A phenylalanine stands where a loop runs into a helix on the surface of the phage gp6-like head-tail connector protein from Ligilactobacillus, the target of this nanobody design. The structures described here are computed, and every change in binding reflects how a structure prediction model rates the interface, with nothing measured. Both chains are numbered sequentially, without an antibody numbering scheme.

Target sequence: MEKDDFINSMLTYLHLDDDPETMQELTAIVDGSIATIINGINQSLTYDDLKADNQFIMALRTLVTQTYYDRELANGYSFGFLSYVAPLQAKYSEVGNDDETDS

Starting nanobody: QVQLVESGGGLVQAGGSLRLSCAASGSISSSDVLGWYRQAPGKQRELVAAILSRDRIGYADSVKGRFTLSRDNAKNTVYLQMNSLKPEDTAVYYCNVFRNGSYWGQGTQVTVSS

Predicted structure:
């Protein structure tokens, strides 16, 4: 899913209008959430590297939704978000992770 | 940097119990997520239990009611009490700190024999 398409899908999912202030805030949340996930799996990756992975898209949707409703993150990360990230860490951190190296 | 040391793994009979410990060295902030993961041979690493926020704890469905996650903030240590163990629980168990990156321990082997 292209990044602009993802952002537009979040407007629908969260029942938001596309006014400039809302778009600026949502885009900032999306960008921050992308950085959070990438830093948790492999810092050398970009959105384009991950955009076709449905587990990444679900992790991103989950984190954006949580951040939108809990901007202070008082409840921390959800179990669902962490569950989506776990297989991503195994899949994409293979180069720097000896556990995942085929002997 | 955070270093994690797991301990408490071993061989146990089905129906038995083990308690895993994860001692963290270095600073742990309130935004850090502490959790236990496991990986059986030929399977992907899966989340078992995690402290989500302020004593809110989540569990995988396969371990609910059998495993209990707790922490000792003074010792910077997280515990996983595993009861009613099954052969299917056999795996390497890893402690993880999730922040703007992940920090893993070395893993501790848990083997449940029939």
């Amino acid at each position: 899913m292209e990044k602009d398409d993802f952002i537009n899908s979040m407007l629908t999912y969260l029942h938001l209008d596309d006014d400039p202030e809302t778009m600026q805030e949502l885009t900032a949340i999306v960008d921050g959430s992308i950085a959070t996930i990438i830093n948790g799996i492999n810092q050398s990756l970009t959105y384009d590297d991950l955009k076709a992975d449905n587990q990444f898209i679900m992790a991103l949707r989950t984190l954006v939704t949580q951040t939108y409703y809990d901007r202070e993150l008082a409840n921390g990360y959800s179990f669902g978000f962490l569950s989506y990230v776990a297989p991503l860490q195994a899949k994409y951190s293979e180069v720097g992770n000896d556990d995942e190296t085929d002997s | 940097q955070v270093q994690l040391v797991e301990s408490g793994g071993g061989l146990v009979q089905a129906g038995g119990s083990l308690r895993l410990s994860c001692a963290a060295s270095g600073s742990i902030s309130s935004s850090d997520v502490l959790g236990w993961y496991r990986q059986a041979p030929g399977k992907q690493r899966e989340l078992v239990a995690a402290i989500l926020s302020r004593d809110r704890i989540g569990y995988a469905d396969s371990v609910k009611g059998r495993f209990t996650l707790s922490r000792d903030n003074a010792k910077n240590t997280v515990y996983l009490q595993m009861n009613s163990l099954k052969p299917e629980d056999t795996a390497v168990y890893y402690c993880n700190v999730f922040r703007n990156g992940s920090y893993w321990g070395q893993g501790t082997q848990v083997t449940v024999s029939s």

That phenylalanine, the target's F79, lies against the binder's L47 and L52. The binder's F98 rests on the target's T36, Y77, F81 and L82, while its framework reaches target residues A86, P87 and Q89. Each trial mutates the incumbent, the best nanobody so far, and is compared with it.

Trial 1 combines S31N and L34V, at CDR1 positions with no stable target contact, with G58E and G101V. The glycines graze the target, G58 at F79 and G101 at N39 and G40. Predicted binding is essentially unchanged, and the incumbent stays. The new E58 lies against the target's F79, but V101 only brushes N39, and the binder's F98 loses the target's T36.

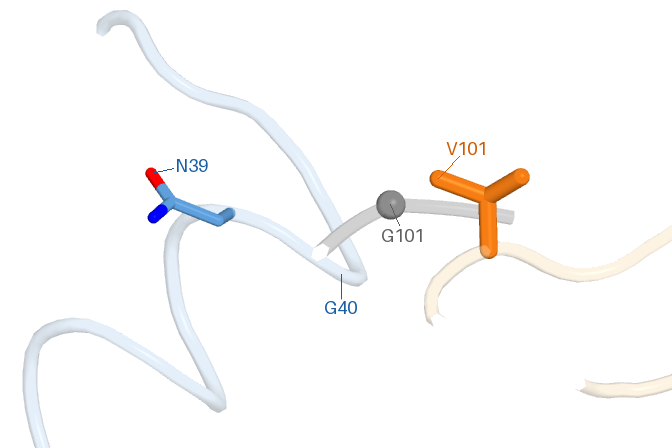
G101V near target N39 and G40, with the old side chain gray, the new one orange and target residues blue. Throughout, dashed lines are the polar contacts of just the one model drawn; only those that persist from model to model count as bonds in the text.

Trial 2 makes L52T and Y59I in CDR2, where the leucine rests on the target's F79 and the tyrosine skims it. The variant is predicted to bind worse. The model cannot place it reliably, though a small polar threonine would plausibly cover that ring poorly.

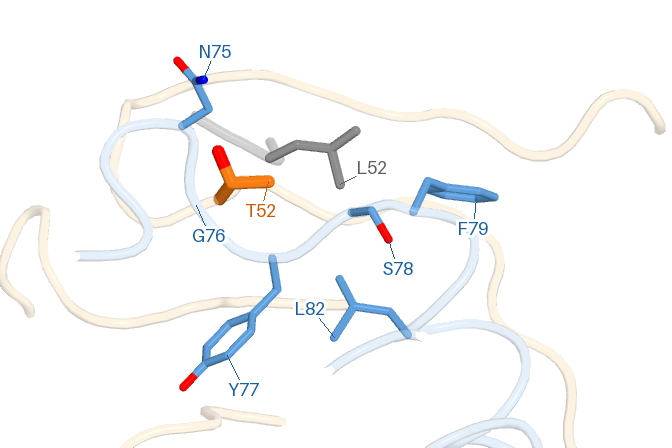
L52T beside target Y77, F79 and L82.

Trial 3 changes the same neighbors of the target's F79 with L52V and Y59D. By the model, binding is again less likely, and the placement is uncertain. Valine is nonpolar but short, so reach may matter at 52, although the change at 59 could equally be responsible.

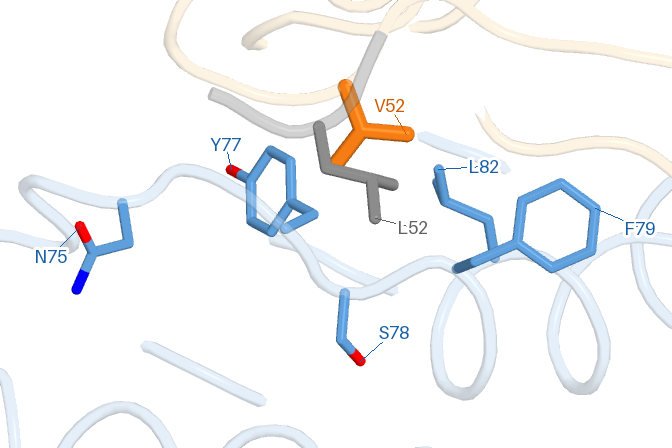
L52V beside target Y77, F79 and L82.

Trial 4 pairs F98W with G101V in CDR3. The phenylalanine contacts the target's T36, Y77, F81 and L82, and the glycine hardly meets N39 and G40. This variant is predicted to bind far better and becomes the incumbent. W98 gives up the target's Y77 but adds G40 and V85, while V101 settles against N39 and Q43. The binder's N100 and S102 gain hydrogen bonds to the target's N39 and G40 backbone, respectively. The larger indole probably fills the space between the helices better and positions the rest of CDR3, though the valine may share the credit.

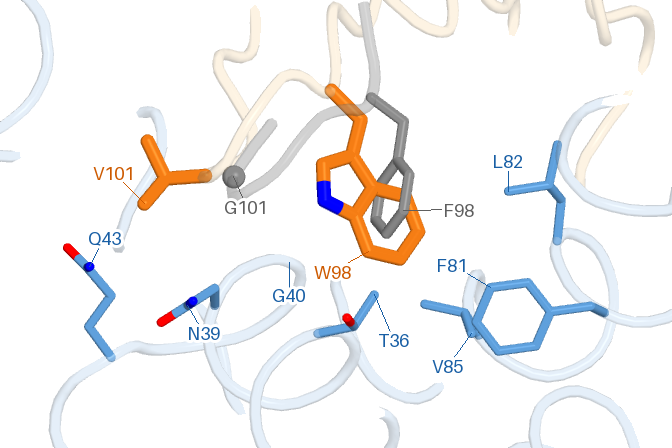
F98W and G101V with target T36, N39, G40, Q43, F81, L82 and V85.

Trial 5 introduces S53W and S102R. S53 brushes the target's N75 and G76, and S102 hydrogen-bonds to its G40 backbone and Q89. The model finds binding less likely. W53 lies against the target loop, but the nanobody shifts and R102 makes neither of the serine's bonds. Arginine may be too long for that spot.

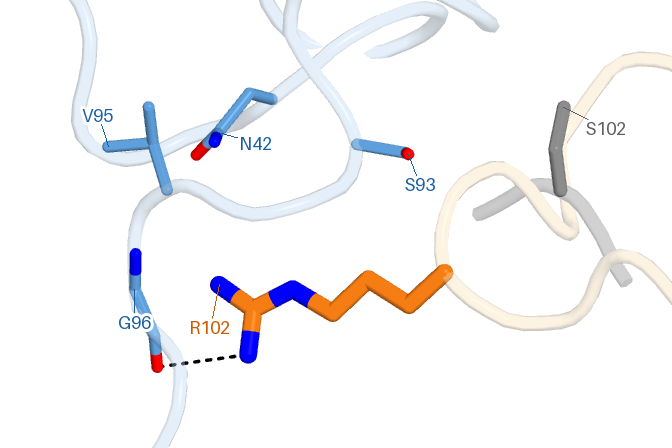
S102R near target N42 and V95, with the old binder laid onto the new pose.

Trial 6 makes V33Y, L52V, W98N and N100L. In that order, the old residues touch the target's Y77 and L82, its F79, the patch between its helices, and N39. Predicted binding is far worse, with no dependable structure. Putting a small amide in place of the indole is a plausible cause among several.

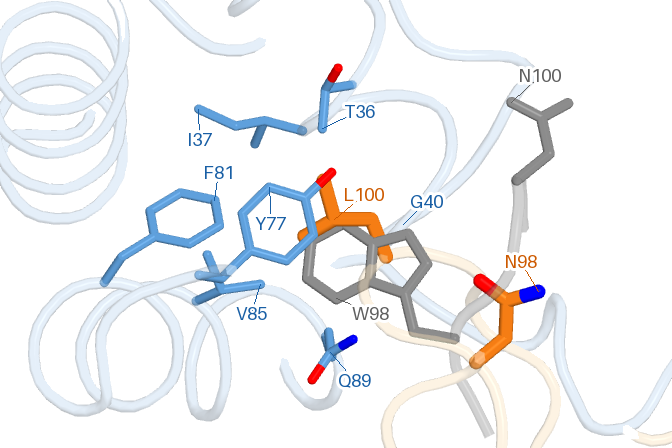
N100L and W98N near target T36, G40, F81 and V85, with the variant laid onto the earlier design's pose.

Trial 7 couples L52Y, at the leucine on the target's F79, with Y103F, at a position without lasting contact. The variant is much less likely to bind, by the model. Yet Y52 spreads across the target's S78, F79 and L82. The binder's R56 loses a hydrogen bond to the target's N75 backbone as S53 gains one, so the contacts offer no clear explanation.

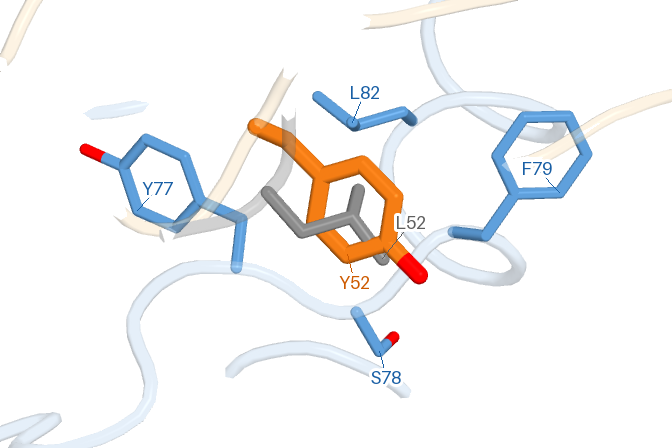
L52Y with target Y77, S78, F79 and L82.

Trial 8 makes S53R and G58E, replacing residues that graze the target's N75 and G76, and its F79, respectively. The pair is predicted to bind better and is carried forward. R53 lies along N75 and G76 and hydrogen-bonds to the target's L73 backbone. E58 meets the target's F79 as the binder's L52 eases off it. Since G58E was also in the neutral first trial, arginine is the likelier contributor, its long chain carrying a donor to the loop backbone.

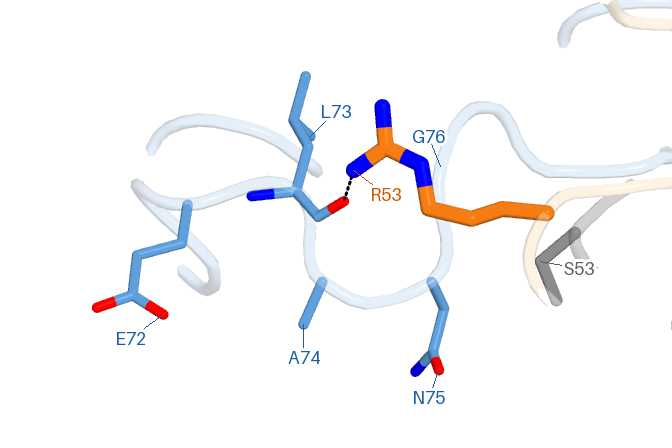
S53R with target L73, N75 and G76.

Trial 9 brings S30D, V33T, L52F and Y59T. S30 has no stable contact, V33 rests on the target's L82, L52 skims Y77, F79 and L82, and Y59 skims F79. Binding becomes more likely, by the model, and this variant takes over as incumbent. F52 covers the target's Y77, S78, F79 and L82, and the binder's R56 gains a bond to the Y77 backbone. D30 and the threonines touch little or nothing. An aromatic ring plausibly suits this patch, and the earlier tyrosine may have paid for burying a hydroxyl, but neither was tested alone.

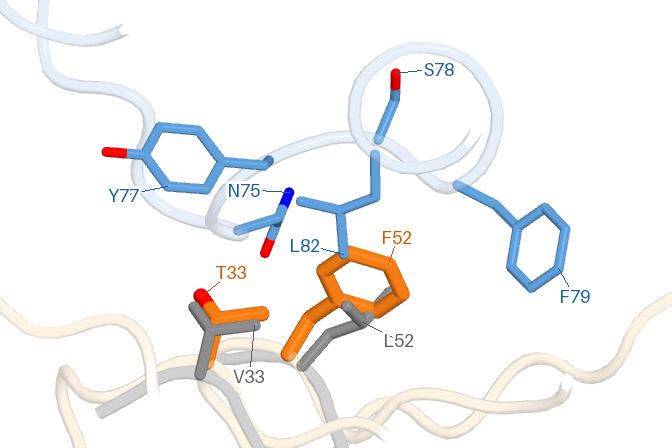
L52F and V33T with target Y77, S78, F79 and L82.

Trial 10 applies the reversions R53S and W98F. The arginine holds the target's L73 backbone, and the tryptophan spans its T36, G40, Y77, F81, L82 and V85. The prediction is for much worse binding. S53 finds the target backbone at N75 and G76, but F98 loses T36, G40 and V85, and the binder's S102 lets go of G40. The smaller ring seems unable to bridge the helices.

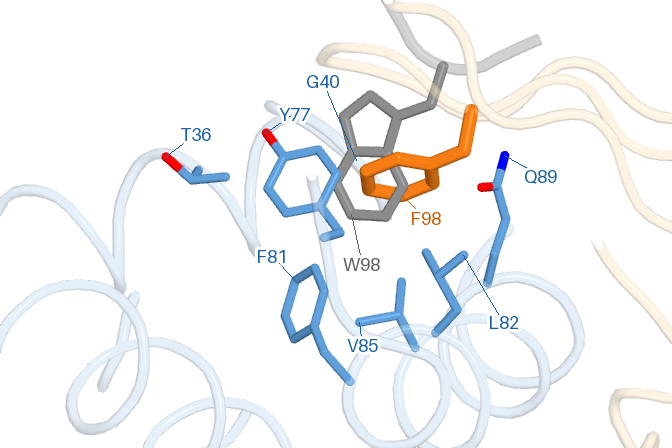
W98F with target T36, G40, F81, L82 and V85.

Trial 11 joins W98F, at that same spanning tryptophan, to F52L, at the ring over the target's F79 patch. Here too the model makes binding far less likely. F98 shows the same shortened reach, L52 only skims the patch, and the binder's R56 loses its bonds to the target's N75 and Y77. The shared W98F points to the indole's importance.

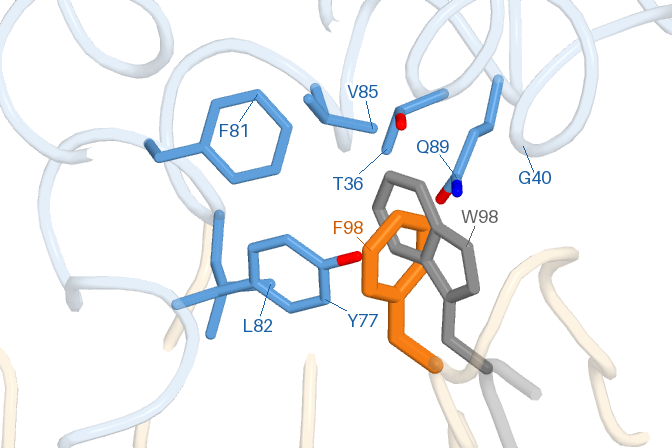
W98F amid target T36, G40, Y77, F81 and V85.

Trial 12 makes F52Y, R54A, V101G and S102G. F52 covers the target's F79 patch, R54 bonds to its A74 backbone, V101 meets N39 and Q43, and S102 bonds to G40 and Q89. This combination is predicted to bind far worse and cannot be placed with confidence. Lost bonding groups and a floppier CDR3 could both contribute.

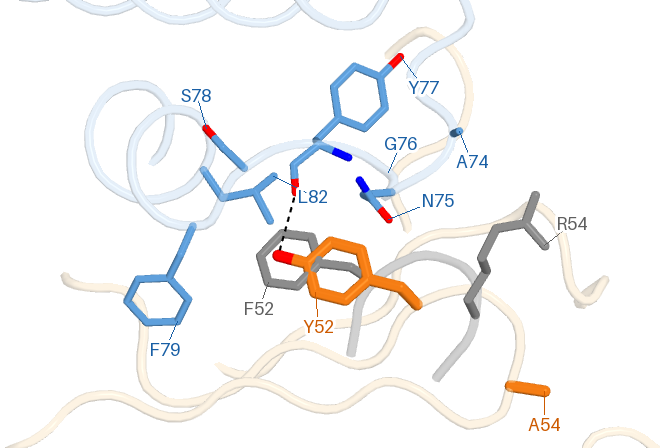
F52Y and R54A with target A74, Y77, F79 and L82.

Trial 13 shortens CDR2 side chains with R56N and E58D. R56 bonds to the target backbone at N75 and Y77, and E58 lies on F79. Predicted binding is worse. D58 keeps its contact, whereas N56 scarcely reaches the target's N75, suggesting that the arginine's length matters.

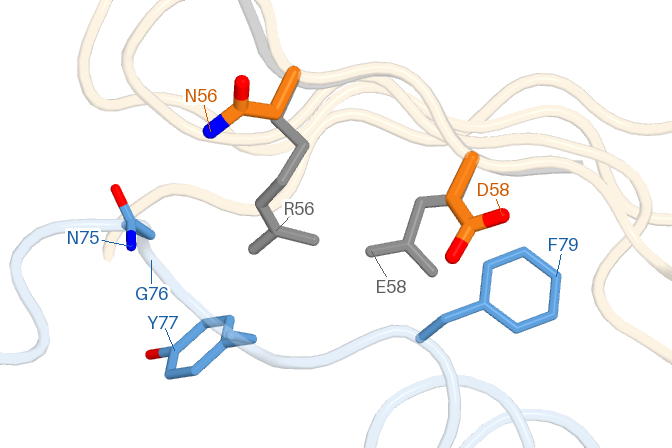
R56N and E58D with target N75, Y77 and F79.

Trial 14 makes T33L and T59Y, where the threonines lightly touch the target's Y77 and L82, and its F79, respectively. The model rates binding much less likely. L33 now presses on Y77 and L82, while Y59 remains peripheral. Crowding near the binder's aromatic rings is conceivable, but the contacts do not account for the drop.

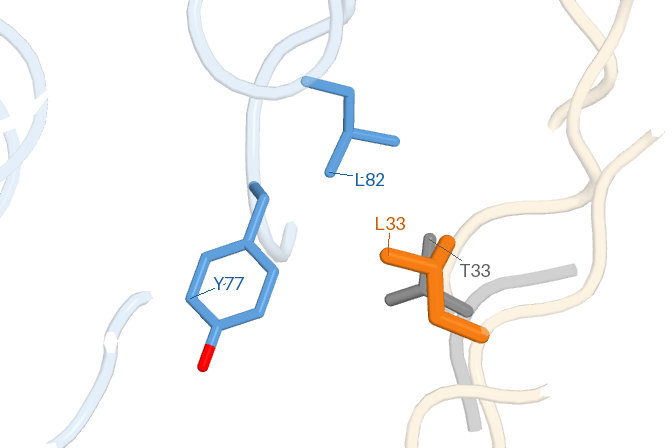
T33L with target Y77 and L82.

Trial 15 combines R53H and W98I, replacing the arginine on the target's L73 backbone and the tryptophan between its helices. The variant is predicted to bind far worse, and its position is unresolved. Histidine presumably lacks the reach, and isoleucine the broad flat face, of the residues they replace.

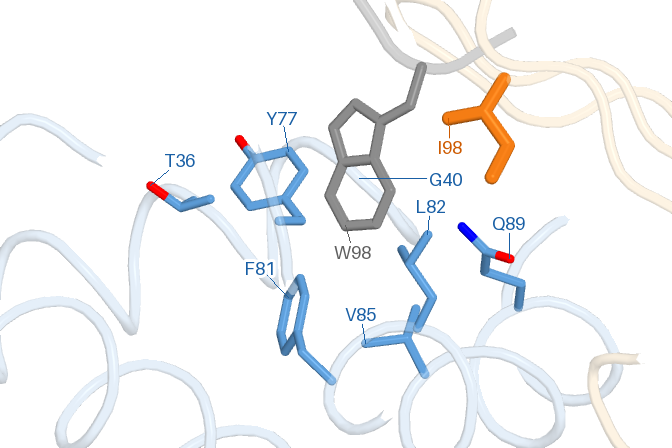
W98I with target T36, G40, F81, L82 and V85.

Trial 16 pairs F52L with R53I, altering the ring on the target's F79 patch and the arginine along its loop. By the model, this nanobody is less likely to bind. L52 makes only glancing contact. I53 still lies on the target's N75 and G76, but its hydrocarbon side chain cannot bond to L73. Either loss could matter.

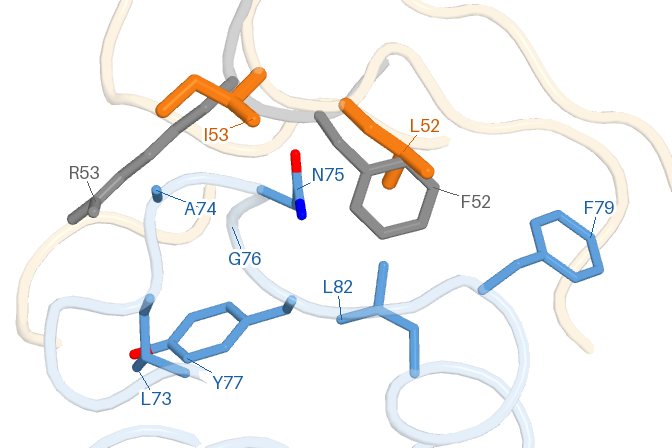
R53I and F52L with target L73, N75, G76 and F79.

Trial 17 makes R54F and V101N. R54 bonds to the target's A74 backbone, and V101 rests on its N39 and Q43. Much worse binding is predicted. N101 gains a hydrogen bond to Q43, but F54 barely meets the loop, and the binder's S102 loses its bond to the target's G40. A new bond at the edge apparently does not repay those losses.

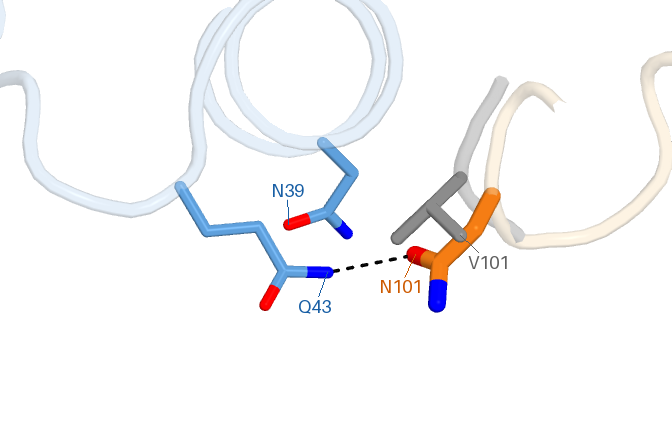
V101N with target N39 and Q43.

Trial 18 combines R53I, at the arginine bonded to the target's L73, with N96H, at a CDR3 residue that grazes its Q89. The result is predicted to bind worse. H96 hydrogen-bonds to Q89, while I53 again offers only packing. With F52 retained this time, the missing backbone bond looks like the common cost.

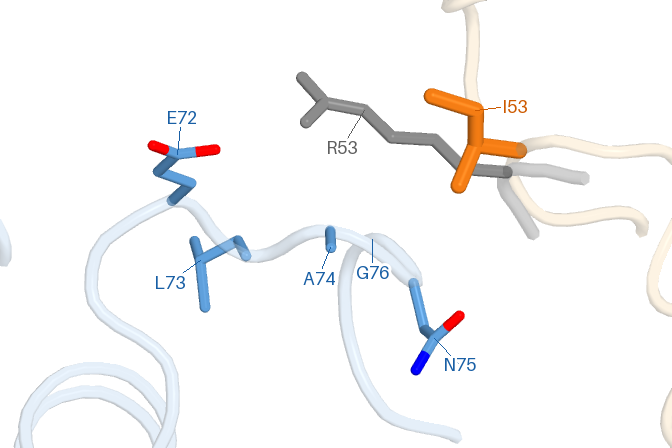
R53I with target L73, N75 and G76.

Trial 19 makes T33I and R54K, at the threonine skimming the target's Y77 and L82 and the arginine bonded to its A74. Binding is far less likely, by the model. I33 meets Y77, but K54 finds no stable contact, and the binder's R53 loses its hold on the loop. Lysine keeps the charge, so arginine's branched, planar set of donors may be what counts, although the isoleucine could also be disruptive.

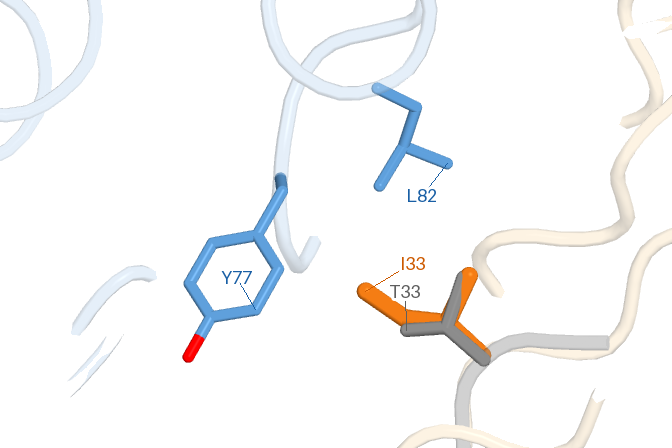
T33I with target Y77 and L82.

The best design is the incumbent from trial 9, carrying S30D, V33T, L52F, S53R, G58E, Y59T, F98W and G101V. It is predicted to bind far better than the start, and the model is confident of its interface.

Final nanobody: QVQLVESGGGLVQAGGSLRLSCAASGSISDSDTLGWYRQAPGKQRELVAAIFRRDRIETADSVKGRFTLSRDNAKNTVYLQMNSLKPEDTAVYYCNVWRNVSYWGQGTQVTVSS

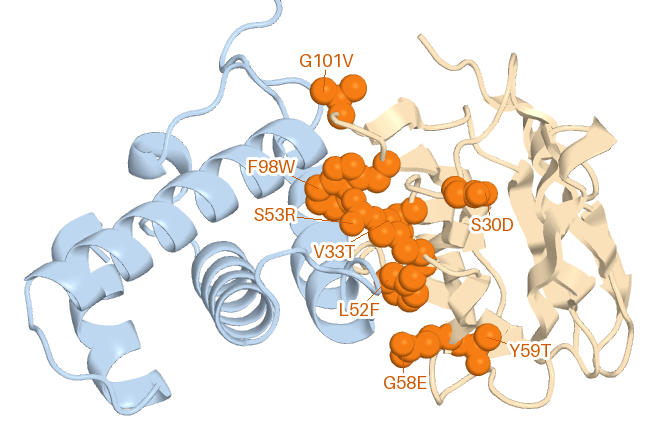
The final complex, with the target pale blue, the binder pale orange and side chains that differ from the start as orange spheres.

Against this target, the predictions favor aromatic packing flanked by hydrogen bonds to the backbone. Tryptophan at binder position 98 bridges from the target's T36 and G40 to F81, L82 and V85, and phenylalanine at 52 covers its Y77, F79 and L82. Arginines at binder positions 53, 54 and 56 reach the target backbone between L73 and Y77. The binder's compact V101 and S102 fit beside the target's N39, G40 and Q43, while its unchanged framework lies along A86, P87, Q89 and A90.

The predictions disfavor smaller residues at 98, tyrosine or short side chains at 52, replacement of those arginines, and bulk at 33 or 102. Because mutations always came in groups, these preferences are inferences, best supported where different combinations agree, as at 53, 54 and 98.